The target is a nucleoid-associated protein from Crocinitomicaceae. Its binding site is mostly helical and combines nonpolar and charged residues from both ends of the chain.

Target sequence: MVNKYKGLFIFVNKNETMFGKGMMKKLEQMQQQVEETKSRLDNVKLIGEAMEGKVRVEVNGNGVITDITAKDDLPKEELIDLIMVAANRALDQANRTKEMEMAQSAKGIIPGM

The starting design is a 93-residue minibinder: SPMKKAAAQLKEASEGLSDDVQDKADELQDAVNNGASPDVIFEKLDNFGDAAEENIAAEKAAEEGGELSEDGKRRFQRIIQIILLLVILNMMQ

Modelled complex:
């Protein structure tokens, strides 16, 4: 799992005196916490609505659309526009939730924070 | 954005270092500013780390005793903190 950070791991490891001892372990813990948070976000449900709830888009916390519903028989072009509005509202919520969860997960590890 | 701010801080902290370090800081900043994927940003961070290590090795070889000067240590400590911040922010994306 650390292969995509290979150069950074080498850099941090070779300069441990400047980083302080245990920084490699903190980096590994951060990576684990991020992965665990991403897994939890799969189970978070966020709803964006348009037209007073008649068009609804559900996303998870990782920004994957999981459901789209519409209650009325709308012209196709109007329905498409409303789905886009609801989807963007749901995705905005997902982005904010992800940022909050990731910030909380990393709070004890980030220097100066 | 916090990511754009941190990339700019890394570029600023890289002033006066080797051309390769400055080039890699520029490439990272461009990737961040253009909204590159997290994997691309990690690749740019990895490339910056390689360049920084070569610069540190060259500075150590130029110093009596084979260690960075106190000014060099402070500079790379700041760079390392900014890199760690960028890694954390990139993982959050």
């Amino acid at each position: 799992m650390v292969n995509k950070y290979k150069g950074l791991f080498i850099f941090v490891n070779k300069n441990e005196t400047m980083f302080g001892k245990g920084m490699m372990k903190k980096l590994e813990q951060m990576q684990q916490q991020v992965e665990e948070t991403k897994s939890r976000l799969d189970n978070v449900k966020l709803i964006g609505e348009a037209m007073e709830g008649k068009v609804r888009v559900e996303v998870n916390g990782n920004g994957v659309i999981t459901d789209i519903t519409a209650k009325d028989d709308l012209p196709k072009e109007e329905l498409i526009d409303l789905i886009m509005v609801a989807a963007n509202r749901a995705l905005d919520q997902a982005n904010r939730t992800k940022e909050m969860e990731m910030a909380q997960s990393a709070k004890g590890i980030i220097p100066g924070m | 954005s916090p990511m754009k701010k941190a990339a700019a801080q890394l570029k600023e902290a890289s002033e006066g270092l080797s051309d390769d370090v400055q080039d890699k800081a520029d490439e990272l900043q461009d990737a961040v500013n253009n909204g590159a994927s997290p994997d691309v940003i990690f690749e740019k961070l990895d490339n910056f780390g390689d360049a920084a290590e070569e610069n540190i090795a060259a500075e150590k070889a130029a110093e009596e005793g084979g260690e960075l000067s106190e000014d060099g240590k402070r500079r790379f400590q700041r760079i390392i903190q900014i890199i760690l911040l960028l890694v954390i922010l990139n993982m959050m994306q």

All structures and outcomes here are computed from predicted interfaces, not measured. Each variant is compared with the parent sequence, meaning the best design up to that point.

The interaction made by the I80K variant is predicted to lose strength against the starting parent sequence. This replacement puts a charge at a nonpolar position in binder helix 4, but neither design docks reliably, so contacts cannot explain the result.

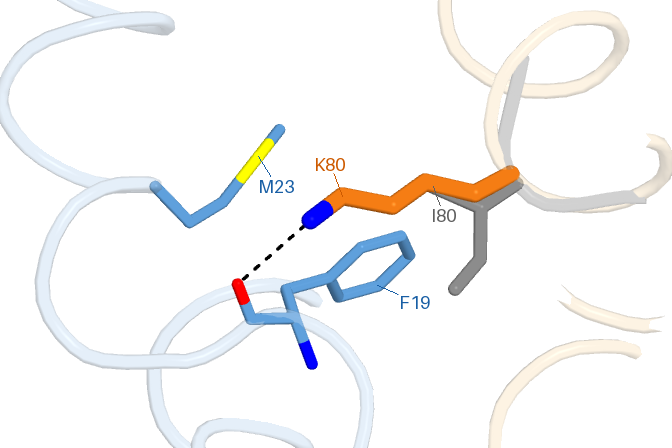
I80K near target F19 and M23, with the old binder overlaid on the new pose, the old side chain gray, the new one orange and target residues blue. Dashes in these pictures mark polar contacts in a single prediction; the discussion ignores those that don't recur across predictions.

If D46R is made in helix 3, the binder is expected to bind worse. The charge is reversed, but again there is no dependable pose to interpret, and D46 stays.

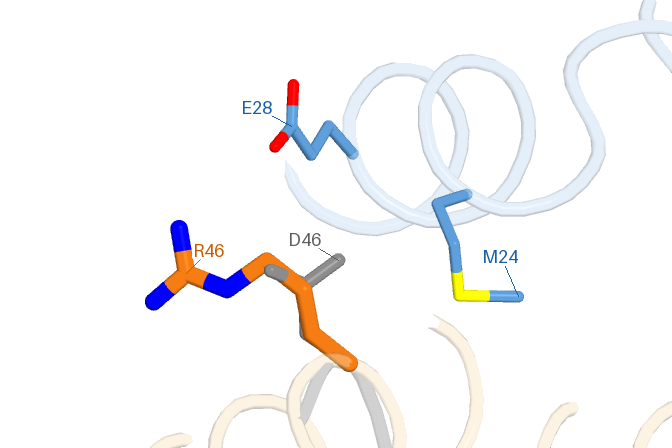
D46R near target M24 and E28, with the old binder overlaid on the new pose.

Given P2L in helix 1, the variant is expected to surpass the parent sequence, and it takes over that role. The complex now has a defined arrangement, with binder L2 against target A103 and a backbone hydrogen bond to target E99. Leucine may help through its longer nonpolar side chain or by freeing the backbone from proline's ring.

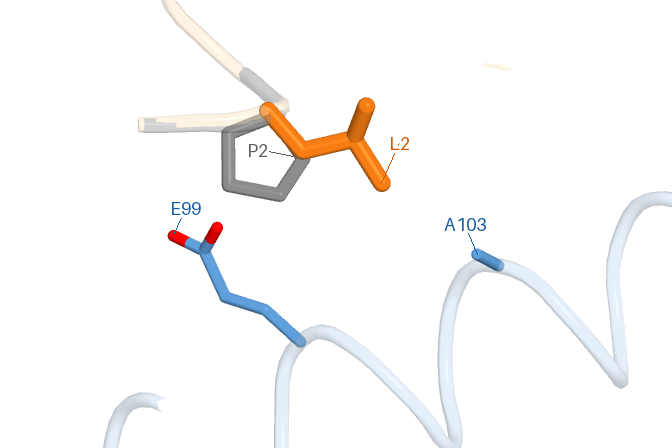
P2L near target E99 and A103, with the old binder overlaid on the new pose.

With M91V in helix 4, the modelled interaction weakens. Methionine reaches target Y5, M30, Q31 and V34 and makes a backbone hydrogen bond to target K38, whereas the valine variant cannot be placed reliably. A short, branched side chain probably cannot span these residues.

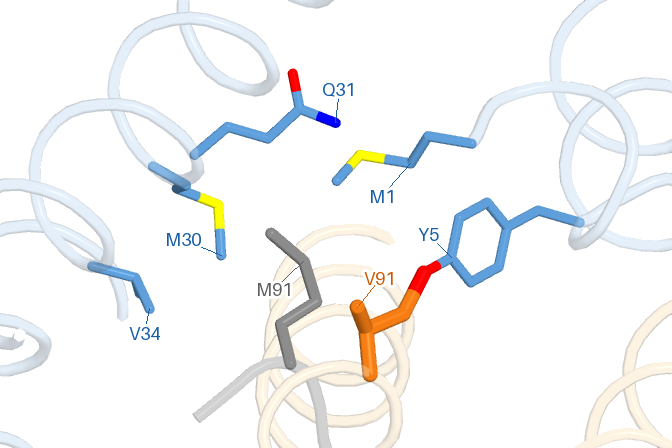
M91V with target M1, Y5, M30, Q31 and V34.

If M92W is made next door, predicted binding is about the same, so M92 stays. Tryptophan keeps methionine's contacts with target V34, T37, K98 and M102, and adds target K38, E101 and a hydrogen bond to S105. Elsewhere, binder D46 gains contacts while L2, L85 and I88 lose some, so the changes may cancel.

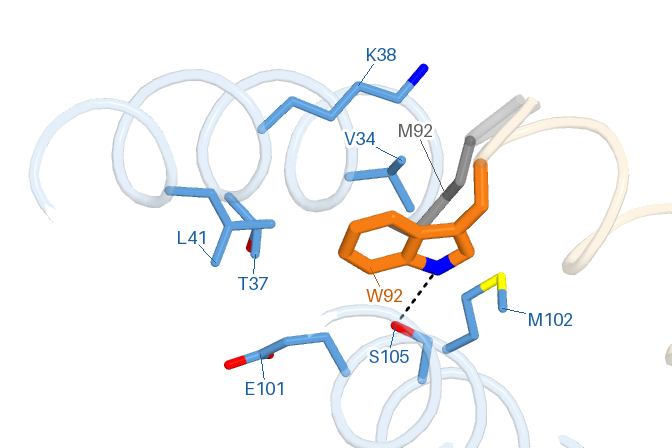
M92W with target V34, T37, K38, E101, M102 and S105.

Given I83L in helix 4, the variant is expected to fall short of the parent sequence. Isoleucine rests against target L8 and F11, but with leucine the docking becomes uncertain. The two side chains are the same size, which suggests that branching matters here.

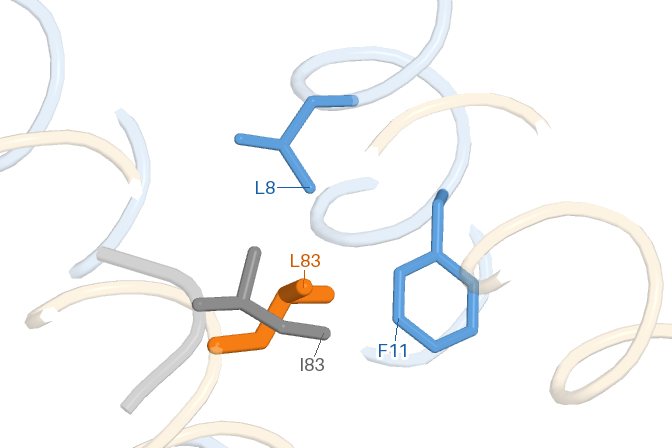
I83L with target L8 and F11.

The L89H variant roughly keeps the predicted strength of the parent sequence and is not carried forward. Both side chains reach from helix 4 to target M102, so this contact appears to tolerate a more polar residue.

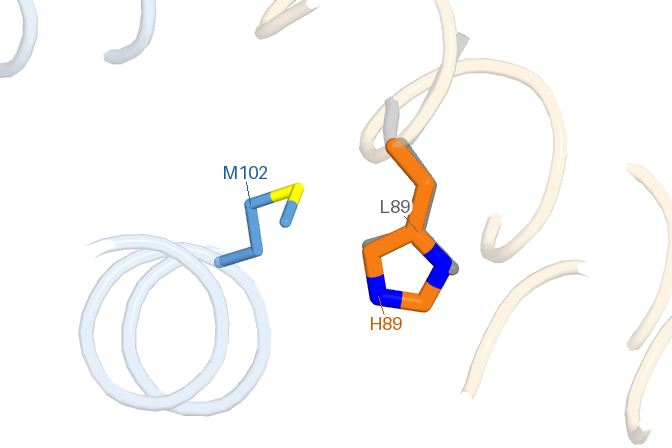
L89H with target M102.

If F42A is made in helix 3, the binder is predicted to bind better, and this becomes the parent sequence. Alanine still meets target K4 and Y5. Binder D46, I80 and L84 pick up target Y5, V12 and M23 respectively, although binder I83 loses target F11 and binder L2 loses its hydrogen bond. Removing the ring may let the helices settle more comfortably against the target.

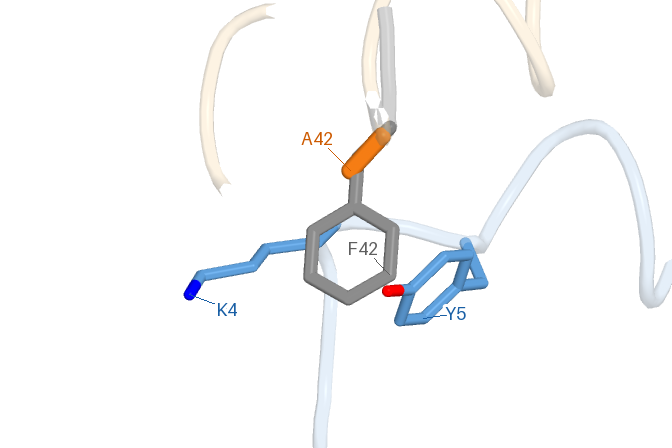
F42A with target K4 and Y5.

Given L84V in helix 4, expected binding falls below that of the parent sequence. Leucine touches target M23, L27, M30 and I110, of which valine retains only L27 and M30. Despite new contacts elsewhere, this nonpolar patch seems to need the longer reach.

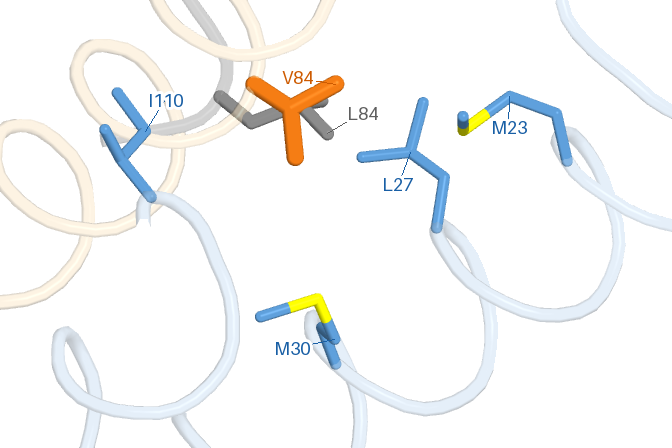
L84V with target M23, L27, M30 and I110.

The I80L/I88F variant gains predicted strength, and both helix 4 replacements enter the parent sequence. Position 80 keeps target V12 and F19 while trading F11 for M23. At position 88, isoleucine meets only target M30 and A106, while phenylalanine spreads across target M30, Q33, V34, T37, M102, S105 and I109. The ring plausibly fills space between target helices, but neither replacement is tested alone, so the credit belongs to the pair.

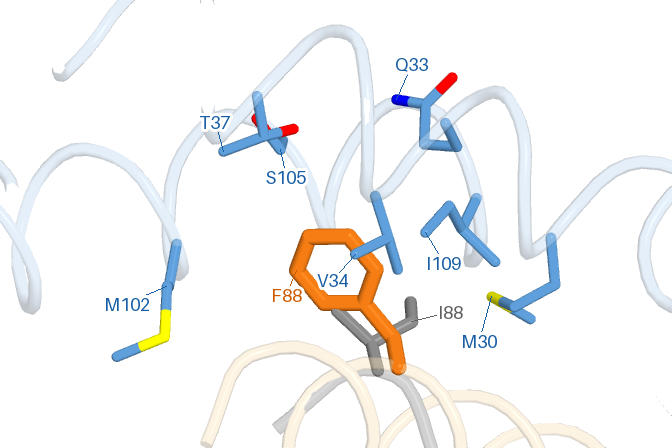
I88F with target M30, Q33, V34, T37, M102, S105 and I109.

If G49T/E53R is made in helix 3, computed binding improves, and the pair is carried forward. Threonine sits against target L8 and F11, which glycine hardly reaches. Arginine keeps glutamate's contacts with target F11 and K14, adds target I10 and gives up a hydrogen bond to target N15. Binder I56 and Q77 also gain contacts. Better coverage of this largely nonpolar helix face may explain the gain, though the two contributions cannot be separated.

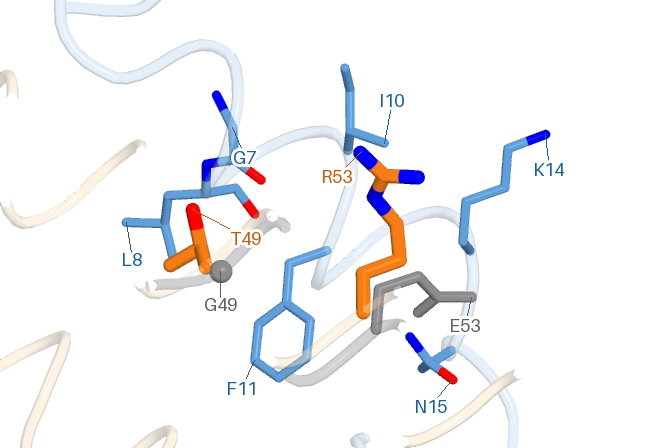
G49T/E53R with target G7, L8, I10, F11, K14 and N15.

Given L45M in helix 3, the variant is expected to roughly equal the parent sequence, which stays unchanged. Methionine lies against target Y5 where leucine only grazes it, but the closer contact brings no evident benefit.

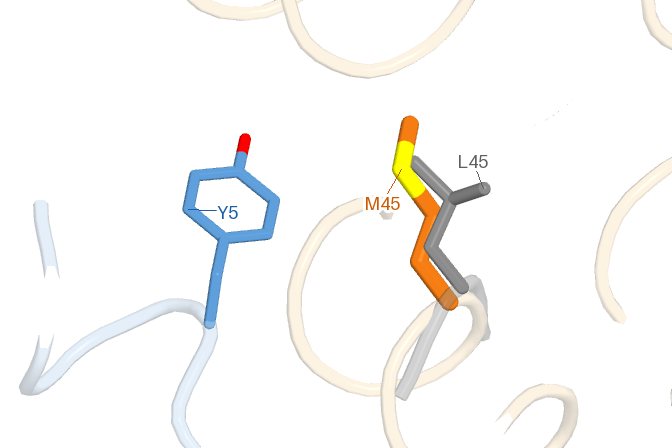
L45M with target Y5.

The interaction made by T49Y/I83V is predicted to lose strength. In helix 3, tyrosine adds target G7 to threonine's partners, L8 and F11. In helix 4, valine almost loses isoleucine's contact with target L8. Binder A42 and D46 also let go of target Y5, and D46 loses its hydrogen bond to the target G7 backbone. Crowding by tyrosine, a gap left by valine, or both could be responsible.

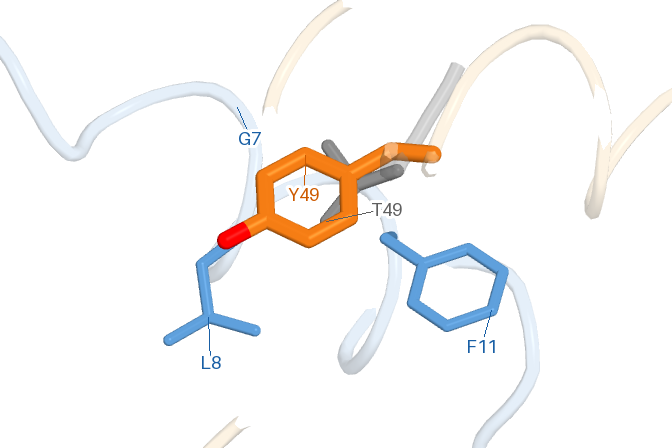
T49Y with target G7, L8 and F11.

If D50L is made in helix 3, the binder is expected to bind about equally well, and D50 stays. Aspartate only brushes target G7 and leucine finds no lasting partner, as would fit a position at the edge of the interface.

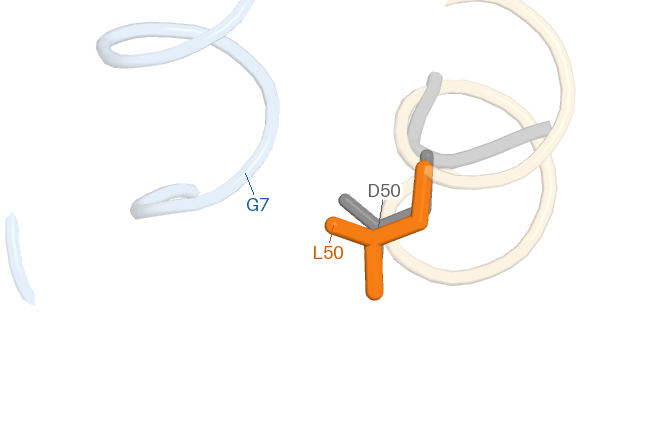
D50L with target G7.

Given T49D/K60M, both in helix 3, the variant is expected to trail the parent sequence. Aspartate keeps target L8 but exchanges F11 for F9, whose backbone it hydrogen bonds to. Methionine loses lysine's faint contact with target N15, and binder D46 and A52 lose contacts too. A charge on this nonpolar face is a plausible cause, though an effect of K60M cannot be excluded.

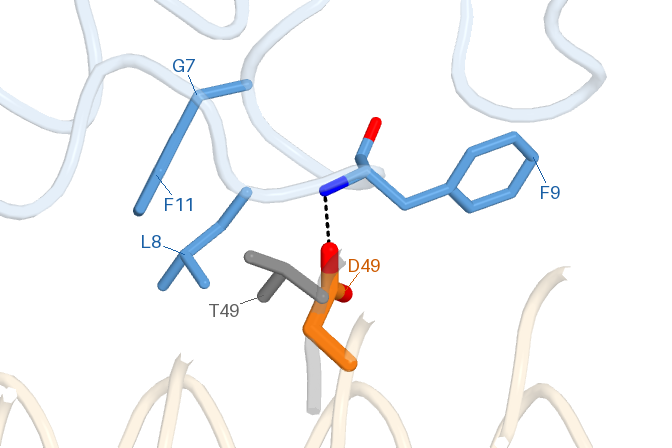
T49D with target G7, L8, F9 and F11.

With M91I, the modelled interaction is weaker than that of the parent sequence. Isoleucine holds on to target M1, Y5 and V34 but loses target M30, Q31 and the backbone hydrogen bond to K38. As with valine, being nonpolar seems insufficient without methionine's length and flexibility.

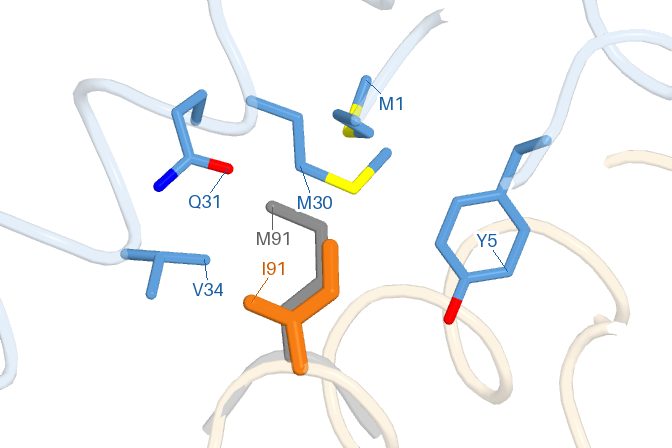
M91I with target M1, Y5, M30, Q31 and V34.

If L80F is made, the binder is predicted to bind worse. Phenylalanine keeps leucine's contacts with target F11, V12, F19 and M23 and adds target L8. However, binder T49 and A52 lose target F11, and binder D46 loses target Y5. The ring may gain its own contact at the cost of displacing helix 3.

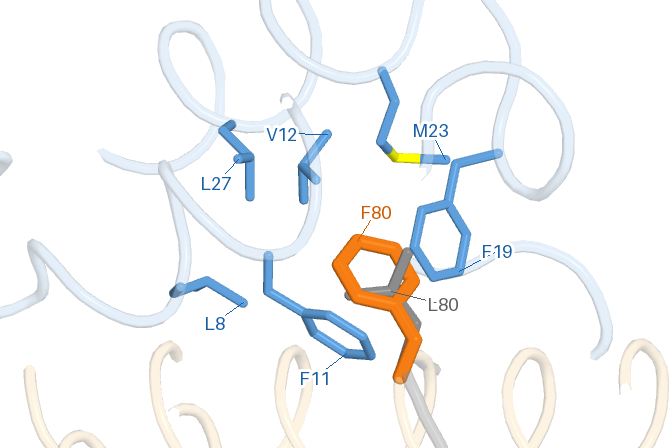
L80F with target L8, F11, V12, F19, M23 and L27.

The best design overall is P2L/F42A/G49T/E53R/I80L/I88F, which has a confidently modelled interface and is predicted to bind far better than the start.

Its sequence is: SLMKKAAAQLKEASEGLSDDVQDKADELQDAVNNGASPDVIAEKLDNFTDAARENIAAEKAAEEGGELSEDGKRRFQRILQIILLLVFLNMMQ

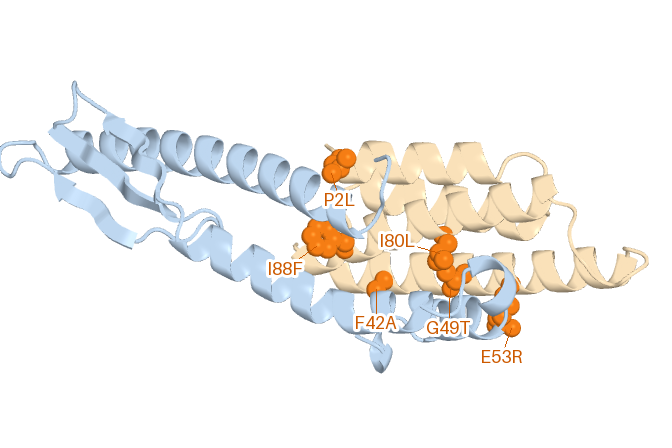
The whole final complex, with the target pale blue, the binder pale orange and side chains that differ from the start as orange spheres.

For this target, the predictions favor a mostly nonpolar face built from binder helices 3 and 4. On helix 4, that means isoleucine at 83 against target L8, leucine at 84 reaching target M30 and I110, and flexible methionine at 91 spanning target Y5, M30 and V34. Leucine at 80 and phenylalanine at 88 are favored as a pair, with the ring bridging target M30 and M102.

On helix 3, they favor a small alanine at 42, plus threonine at 49 paired with arginine at 53 around target F11. Polar contacts complete the modelled interface: binder D39 forms a salt bridge with target K4, binder D46 hydrogen bonds to the target G7 backbone, and binder N90 to target Y5. The replacements tried at binder positions 45, 50, 89 and 92 make little predicted difference.

The predictions argue against proline at binder position 2 (where leucine does better), shortening 84 or 91, changing the branching at 83, and phenylalanine at 42 or 80. Less certainly, they also disfavor lysine at 80, arginine at 46, and tyrosine or aspartate at 49.